# Side-chain swaps in a minibinder for a probable hydrogen peroxide-inducible genes activator

A tryptophan on a proline-rich loop is the landmark of this site on the target, a probable hydrogen peroxide-inducible genes activator from Actinomycetes. No binding was measured; every structure and outcome here comes from a computer prediction.

Target sequence: MEMMEMRELRYFVAVAEHLHFGRAARQLRIAQPALSKTIQRIESRLGVDLFVRTSRSVTLTAAGTTLLEHGRHALNAMDIAVQKTQQASEPDHLRLAMKPGGDAGLLPGLLAAYAEQQDARRVEIVFCSGTNRAQTLRDGQADVALLYAPFDDLAGLTTVPLHVEDRVALLPQPHPLARRASIRLKDLAAETFPRWVGVPTDQTAGPEIEDVAELIPLVQIGRAVAVLPRSLVSPAPPATVCIPVEDAGNSTIVLAHNANDHRNTVAAFITAASSARVSASRP

Starting minibinder, 90 residues: DDDDDDDDVDDLYDRLVSSDSGSDLEDLGDELFDKYHNGKLTPKFFRSLSARLLATSDGKDNPDFKDFKKRISIENFEYYLYHGGDPDDQ

That tryptophan is the target's Trp196, and the binder meets the surface around it mainly through helix 4. Each design makes one swap in the incumbent, the best design so far.

## 1. Lysine at position 43

Does lysine in place of the binder's Pro43 gain affinity? No, predicted affinity falls sharply.

Pro43, in helix 3, rests against the target's Asp152 and Asp153. Lysine might seem a natural partner for these acids, but the variant cannot be placed reliably on the target, so no new contacts explain the loss. Proline stays.

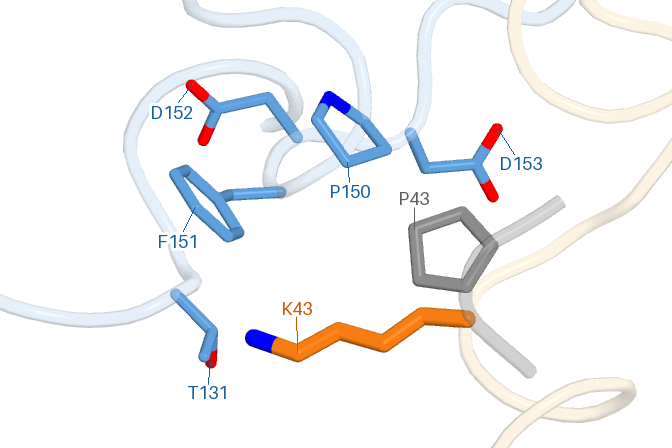
Lysine (orange) in place of Pro43 (gray), laid onto the incumbent's pose, with target residues including Asp152 and Asp153 in blue. The close-ups each come from a single predicted structure, whose polar contacts are dashed; a bond that most other predictions lack is treated as absent in the text.

## 2. Isoleucine at position 82

Would isoleucine in place of the binder's Tyr82 make a stronger or a weaker candidate? Neither; it is predicted to be about equivalent.

Tyr82, in helix 4, lies against the target's Tyr148 and Phe151 and hydrogen-bonds to Lys99, Arg133 and Asp152. Isoleucine keeps only the aromatic neighbors, while the binder's Gly84 gains a backbone hydrogen bond to target Ser129. Tyrosine's polar contacts therefore seem replaceable. The incumbent stands.

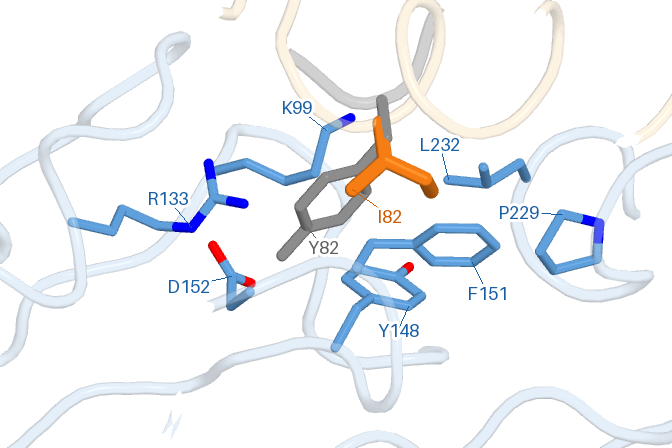
Isoleucine in place of Tyr82, near target Lys99, Arg133, Tyr148, Phe151 and Asp152.

## 3. Isoleucine at position 79

Assume the binder has isoleucine in place of Tyr79. Is binding predicted to drop? Yes, steeply.

Tyr79, in helix 4, leans on the target's Phe151. With isoleucine, no dependable arrangement of the complex emerges. A short, branched side chain may be a poor substitute for ring-against-ring contact. Tyrosine is retained.

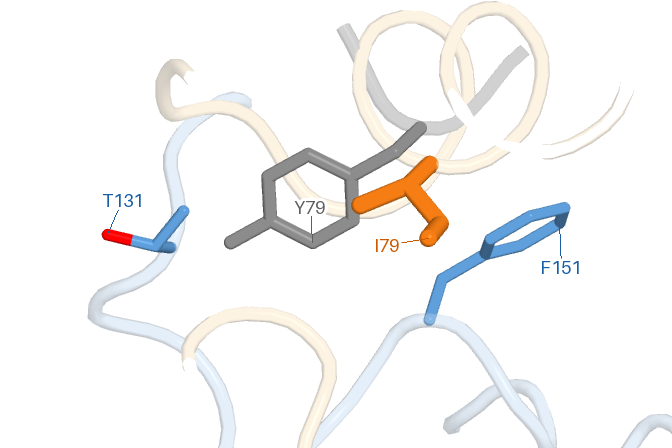
Isoleucine in place of Tyr79, laid onto the incumbent's pose beside target Thr131 and Phe151.

## 4. Phenylalanine at position 71

Is phenylalanine in place of the binder's Arg71 an affinity-raising swap? No, it greatly reduces predicted affinity.

Arg71, in helix 4, touches the target's Leu185. A ring could in principle suit that nonpolar neighbor, yet the variant's position on the target is uncertain, and the contacts do not say why. Arginine stays.

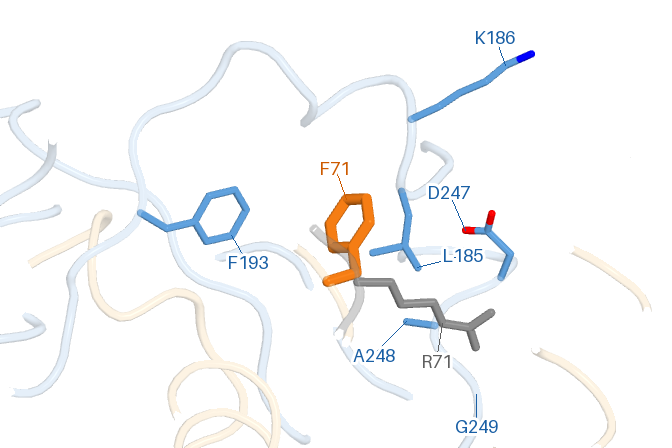
Phenylalanine in place of Arg71, laid onto the incumbent's pose near target Leu185, Lys186, Phe193 and Asp247.

## 5. Glutamate at position 82

Would glutamate in place of the binder's Tyr82 strengthen or weaken binding? Weaken it, according to the prediction.

Glutamate still touches the target's Tyr148 and Phe151, and it forms salt bridges with Lys99 and Arg133. However, the binder's Ser73 loses hydrogen bonds to target Thr201 and Asp202. The salt bridges may not repay the cost of stripping water from a charge beside aromatic rings. The swap is dropped.

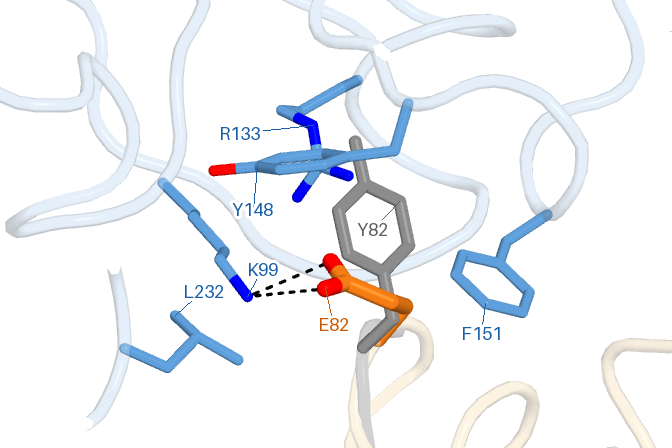
Glutamate in place of Tyr82, with the old binder laid onto the new pose, near target Lys99, Arg133, Tyr148 and Phe151.

## 6. Arginine at position 79

Suppose the binder carries arginine in place of Tyr79. Is binding expected to fall? Yes, by a wide margin.

As with isoleucine, the complex cannot be modelled with confidence. Neither a branched nor a long, charged side chain stands in for tyrosine, which suggests that the target's Phe151 favors an aromatic partner here. Tyr79 remains.

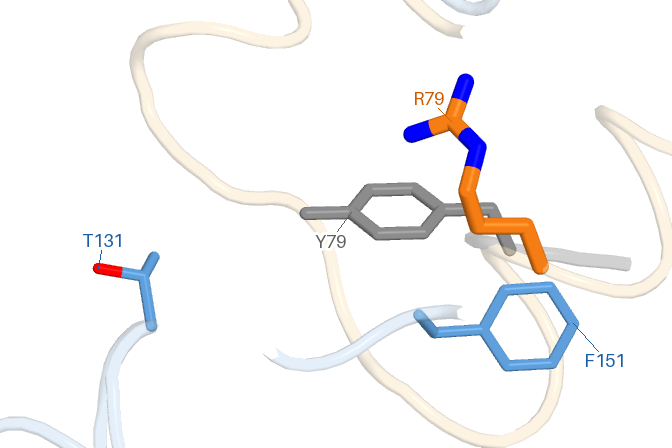
Arginine in place of Tyr79, beside target Thr131 and Phe151.

## 7. Serine at position 43

Does serine in place of the binder's Pro43 improve affinity? No, computed affinity is essentially unchanged.

Serine trades proline's contacts with the target's Asp152 and Asp153 for contact with Phe151 and a hydrogen bond to its backbone. Elsewhere, hydrogen bonds are both gained and lost. Proline appears dispensable, so lysine's trouble may lie in its length or charge. The incumbent holds.

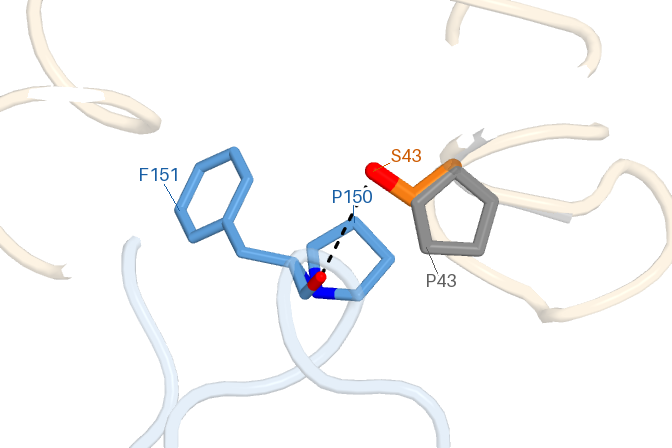
Serine in place of Pro43, with the old binder laid onto the new pose, beside target Pro150 and Phe151.

## 8. Phenylalanine at position 70

Would phenylalanine in place of the binder's Lys70 give a stronger or a weaker candidate? Stronger, as modelled.

Lys70, in helix 4, touches the target's Phe193 and hydrogen-bonds to Gln203 and the Glu191 backbone. Phenylalanine gives up those bonds but settles among Leu185, Leu188, Ala189, Phe193 and Gln203. Covering this largely nonpolar patch probably returns more than hydrogen bonds that water can also supply. This design becomes the incumbent, carrying Phe70 forward.

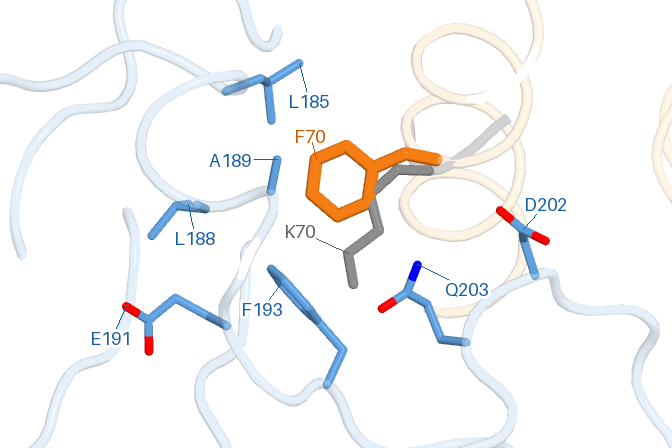
Phenylalanine in place of Lys70, near target Leu185, Leu188, Ala189, Phe193 and Gln203.

## 9. Aspartate at position 82

Assume the binder has aspartate in place of Tyr82. Is binding predicted to decline? Yes, it is.

Like glutamate, aspartate forms salt bridges with the target's Lys99 and Arg133. It keeps tyrosine's contact with Phe151 but loses Tyr148, and it sits near the similarly charged Asp152. Since isoleucine is tolerated and both acids fare worse, uncharged bulk seems to suit this position. Tyrosine stays.

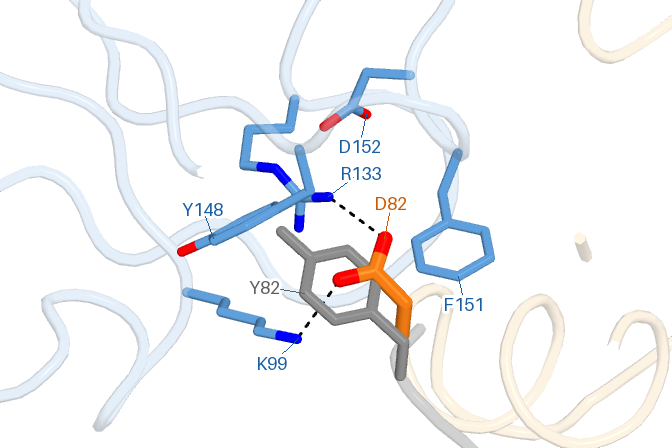
Aspartate in place of Tyr82, near target Lys99, Arg133, Tyr148, Phe151 and Asp152.

## 10. Methionine at position 80

Is methionine in place of the binder's Tyr80 a gain for affinity? No, it lowers predicted affinity.

From helix 4, both side chains reach the target's Trp196 and Val199, so the partners alone do not explain the result. A flat ring may cover the tryptophan better than a flexible chain. The binder's Glu78 also loses its hydrogen bond to the backbone of target Leu228. The swap is discarded.

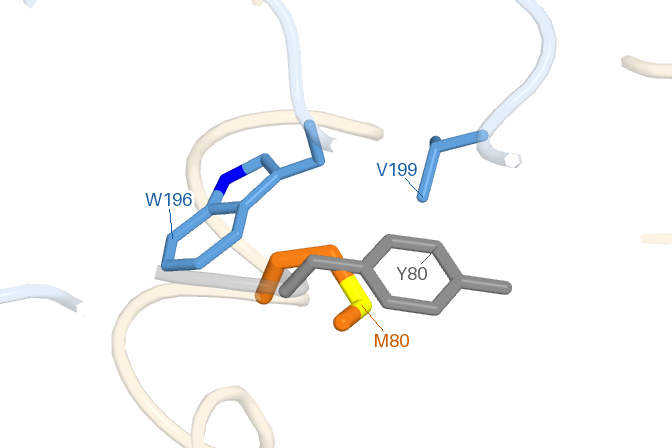
Methionine in place of Tyr80, beside target Trp196 and Val199.

## 11. Leucine at position 77

Would leucine in place of the binder's Phe77 make binding stronger or weaker? Much weaker, the prediction suggests.

Phe77, in helix 4, nestles among the target's Pro194, Arg195, Trp196, Ile209 and Leu215. Leucine reaches only Pro194 and Trp196, and the binder shifts on the target. Being nonpolar is apparently insufficient without the ring's size and shape. Phe77 stays.

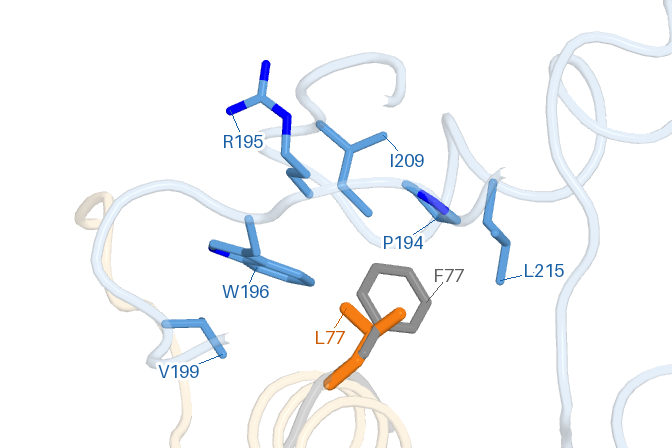
Leucine in place of Phe77, near target Pro194, Trp196, Ile209 and Leu215.

## 12. Arginine at position 78

Suppose the binder carries arginine in place of Glu78. Is binding predicted to drop? Yes, severely.

Glu78, in helix 4, forms a salt bridge with the target's Arg167 and lies against Phe151, Val227 and Leu228. Arginine loses Val227 and Leu228 and puts a positive charge beside Arg167, which also loses its hydrogen bond with the binder's His37. Repulsion and poorer packing probably both contribute. The incumbent is unchanged.

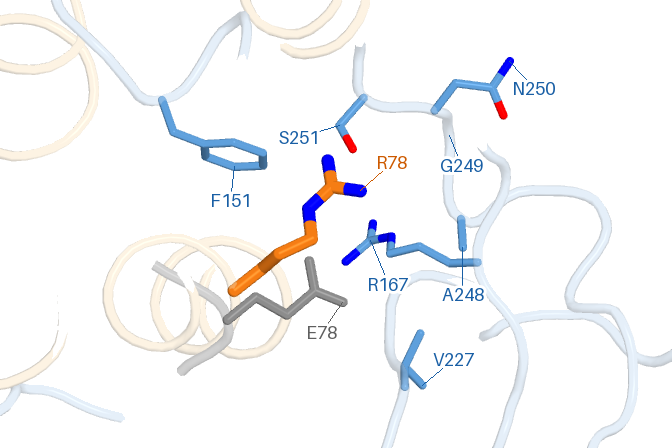
Arginine in place of Glu78, near target Phe151, Arg167 and Val227.

## 13. Methionine at position 78

Does methionine in place of the binder's Glu78 gain affinity? Yes, predicted affinity improves.

Methionine forfeits the salt bridge to the target's Arg167 and the hydrogen bond to the Leu228 backbone. It still touches both residues, along with Phe151 and Val227, and adds Pro229. These surroundings are mostly nonpolar, so a flexible, neutral chain plausibly suits them better than either charge. Met78 joins Phe70 in the new incumbent.

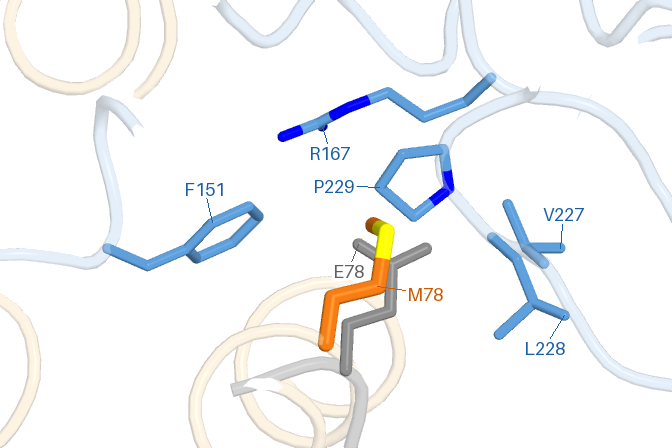
Methionine in place of Glu78, near target Phe151, Arg167, Val227, Leu228 and Pro229.

## 14. Glutamine at position 77

Would glutamine in place of the binder's Phe77 yield a stronger or a weaker candidate? Weaker, as computed.

Glutamine only grazes the target's Phe193, Pro194, Trp196 and Gln203, and it misses Ile209 and Leu215. Leucine also misses that pair, supporting the inference that the ring matters because it fills this pocket. Phe77 is kept.

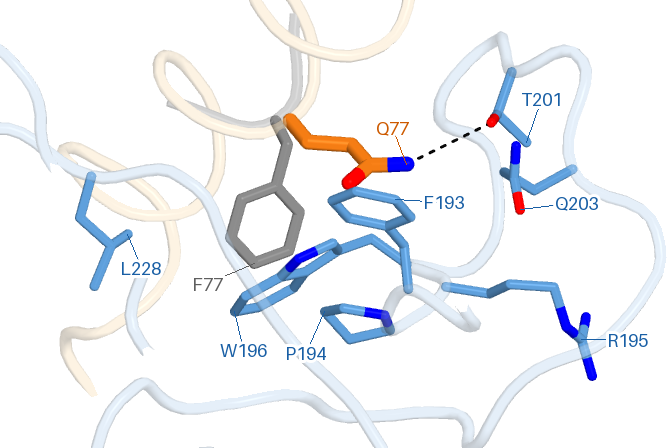
Glutamine in place of Phe77, near target Phe193, Pro194, Trp196 and Gln203.

## Which design comes out ahead?

Design 13 is the overall best, with phenylalanine in place of Lys70 and methionine in place of Glu78. It is predicted to bind far better than the start, and its interface is modelled with confidence.

Final sequence: DDDDDDDDVDDLYDRLVSSDSGSDLEDLGDELFDKYHNGKLTPKFFRSLSARLLATSDGKDNPDFKDFKFRISIENFMYYLYHGGDPDDQ

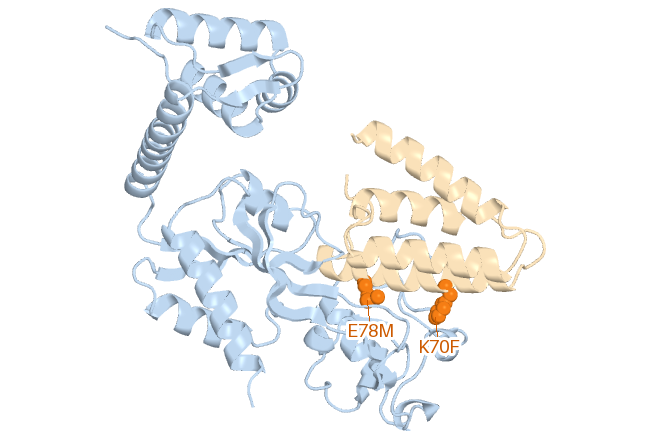
The whole final complex, with the target pale blue, the binder pale orange and the binder's Phe70 and Met78 side chains as orange spheres.

## What does this target want from a binder?

The predictions favor a helix 4 rich in aromatic and nonpolar side chains. They prefer phenylalanine at binder position 70, against the target's Leu185, Leu188 and Phe193, and methionine at 78, against the target's Phe151, Val227 and Pro229. Among the side chains tried, rings do best at three more binder positions: Phe77 among target Trp196, Ile209 and Leu215, Tyr79 on target Phe151, and Tyr80 on target Trp196 and Val199.

There is more latitude at binder position 82, which accepts tyrosine or isoleucine, and at 43, which accepts proline or serine. In the binder, the predictions argue against acids at 82, arginine at 78 or 79, lysine at 43 and phenylalanine at 71. Overall, they favor well-fitted nonpolar packing over added salt bridges.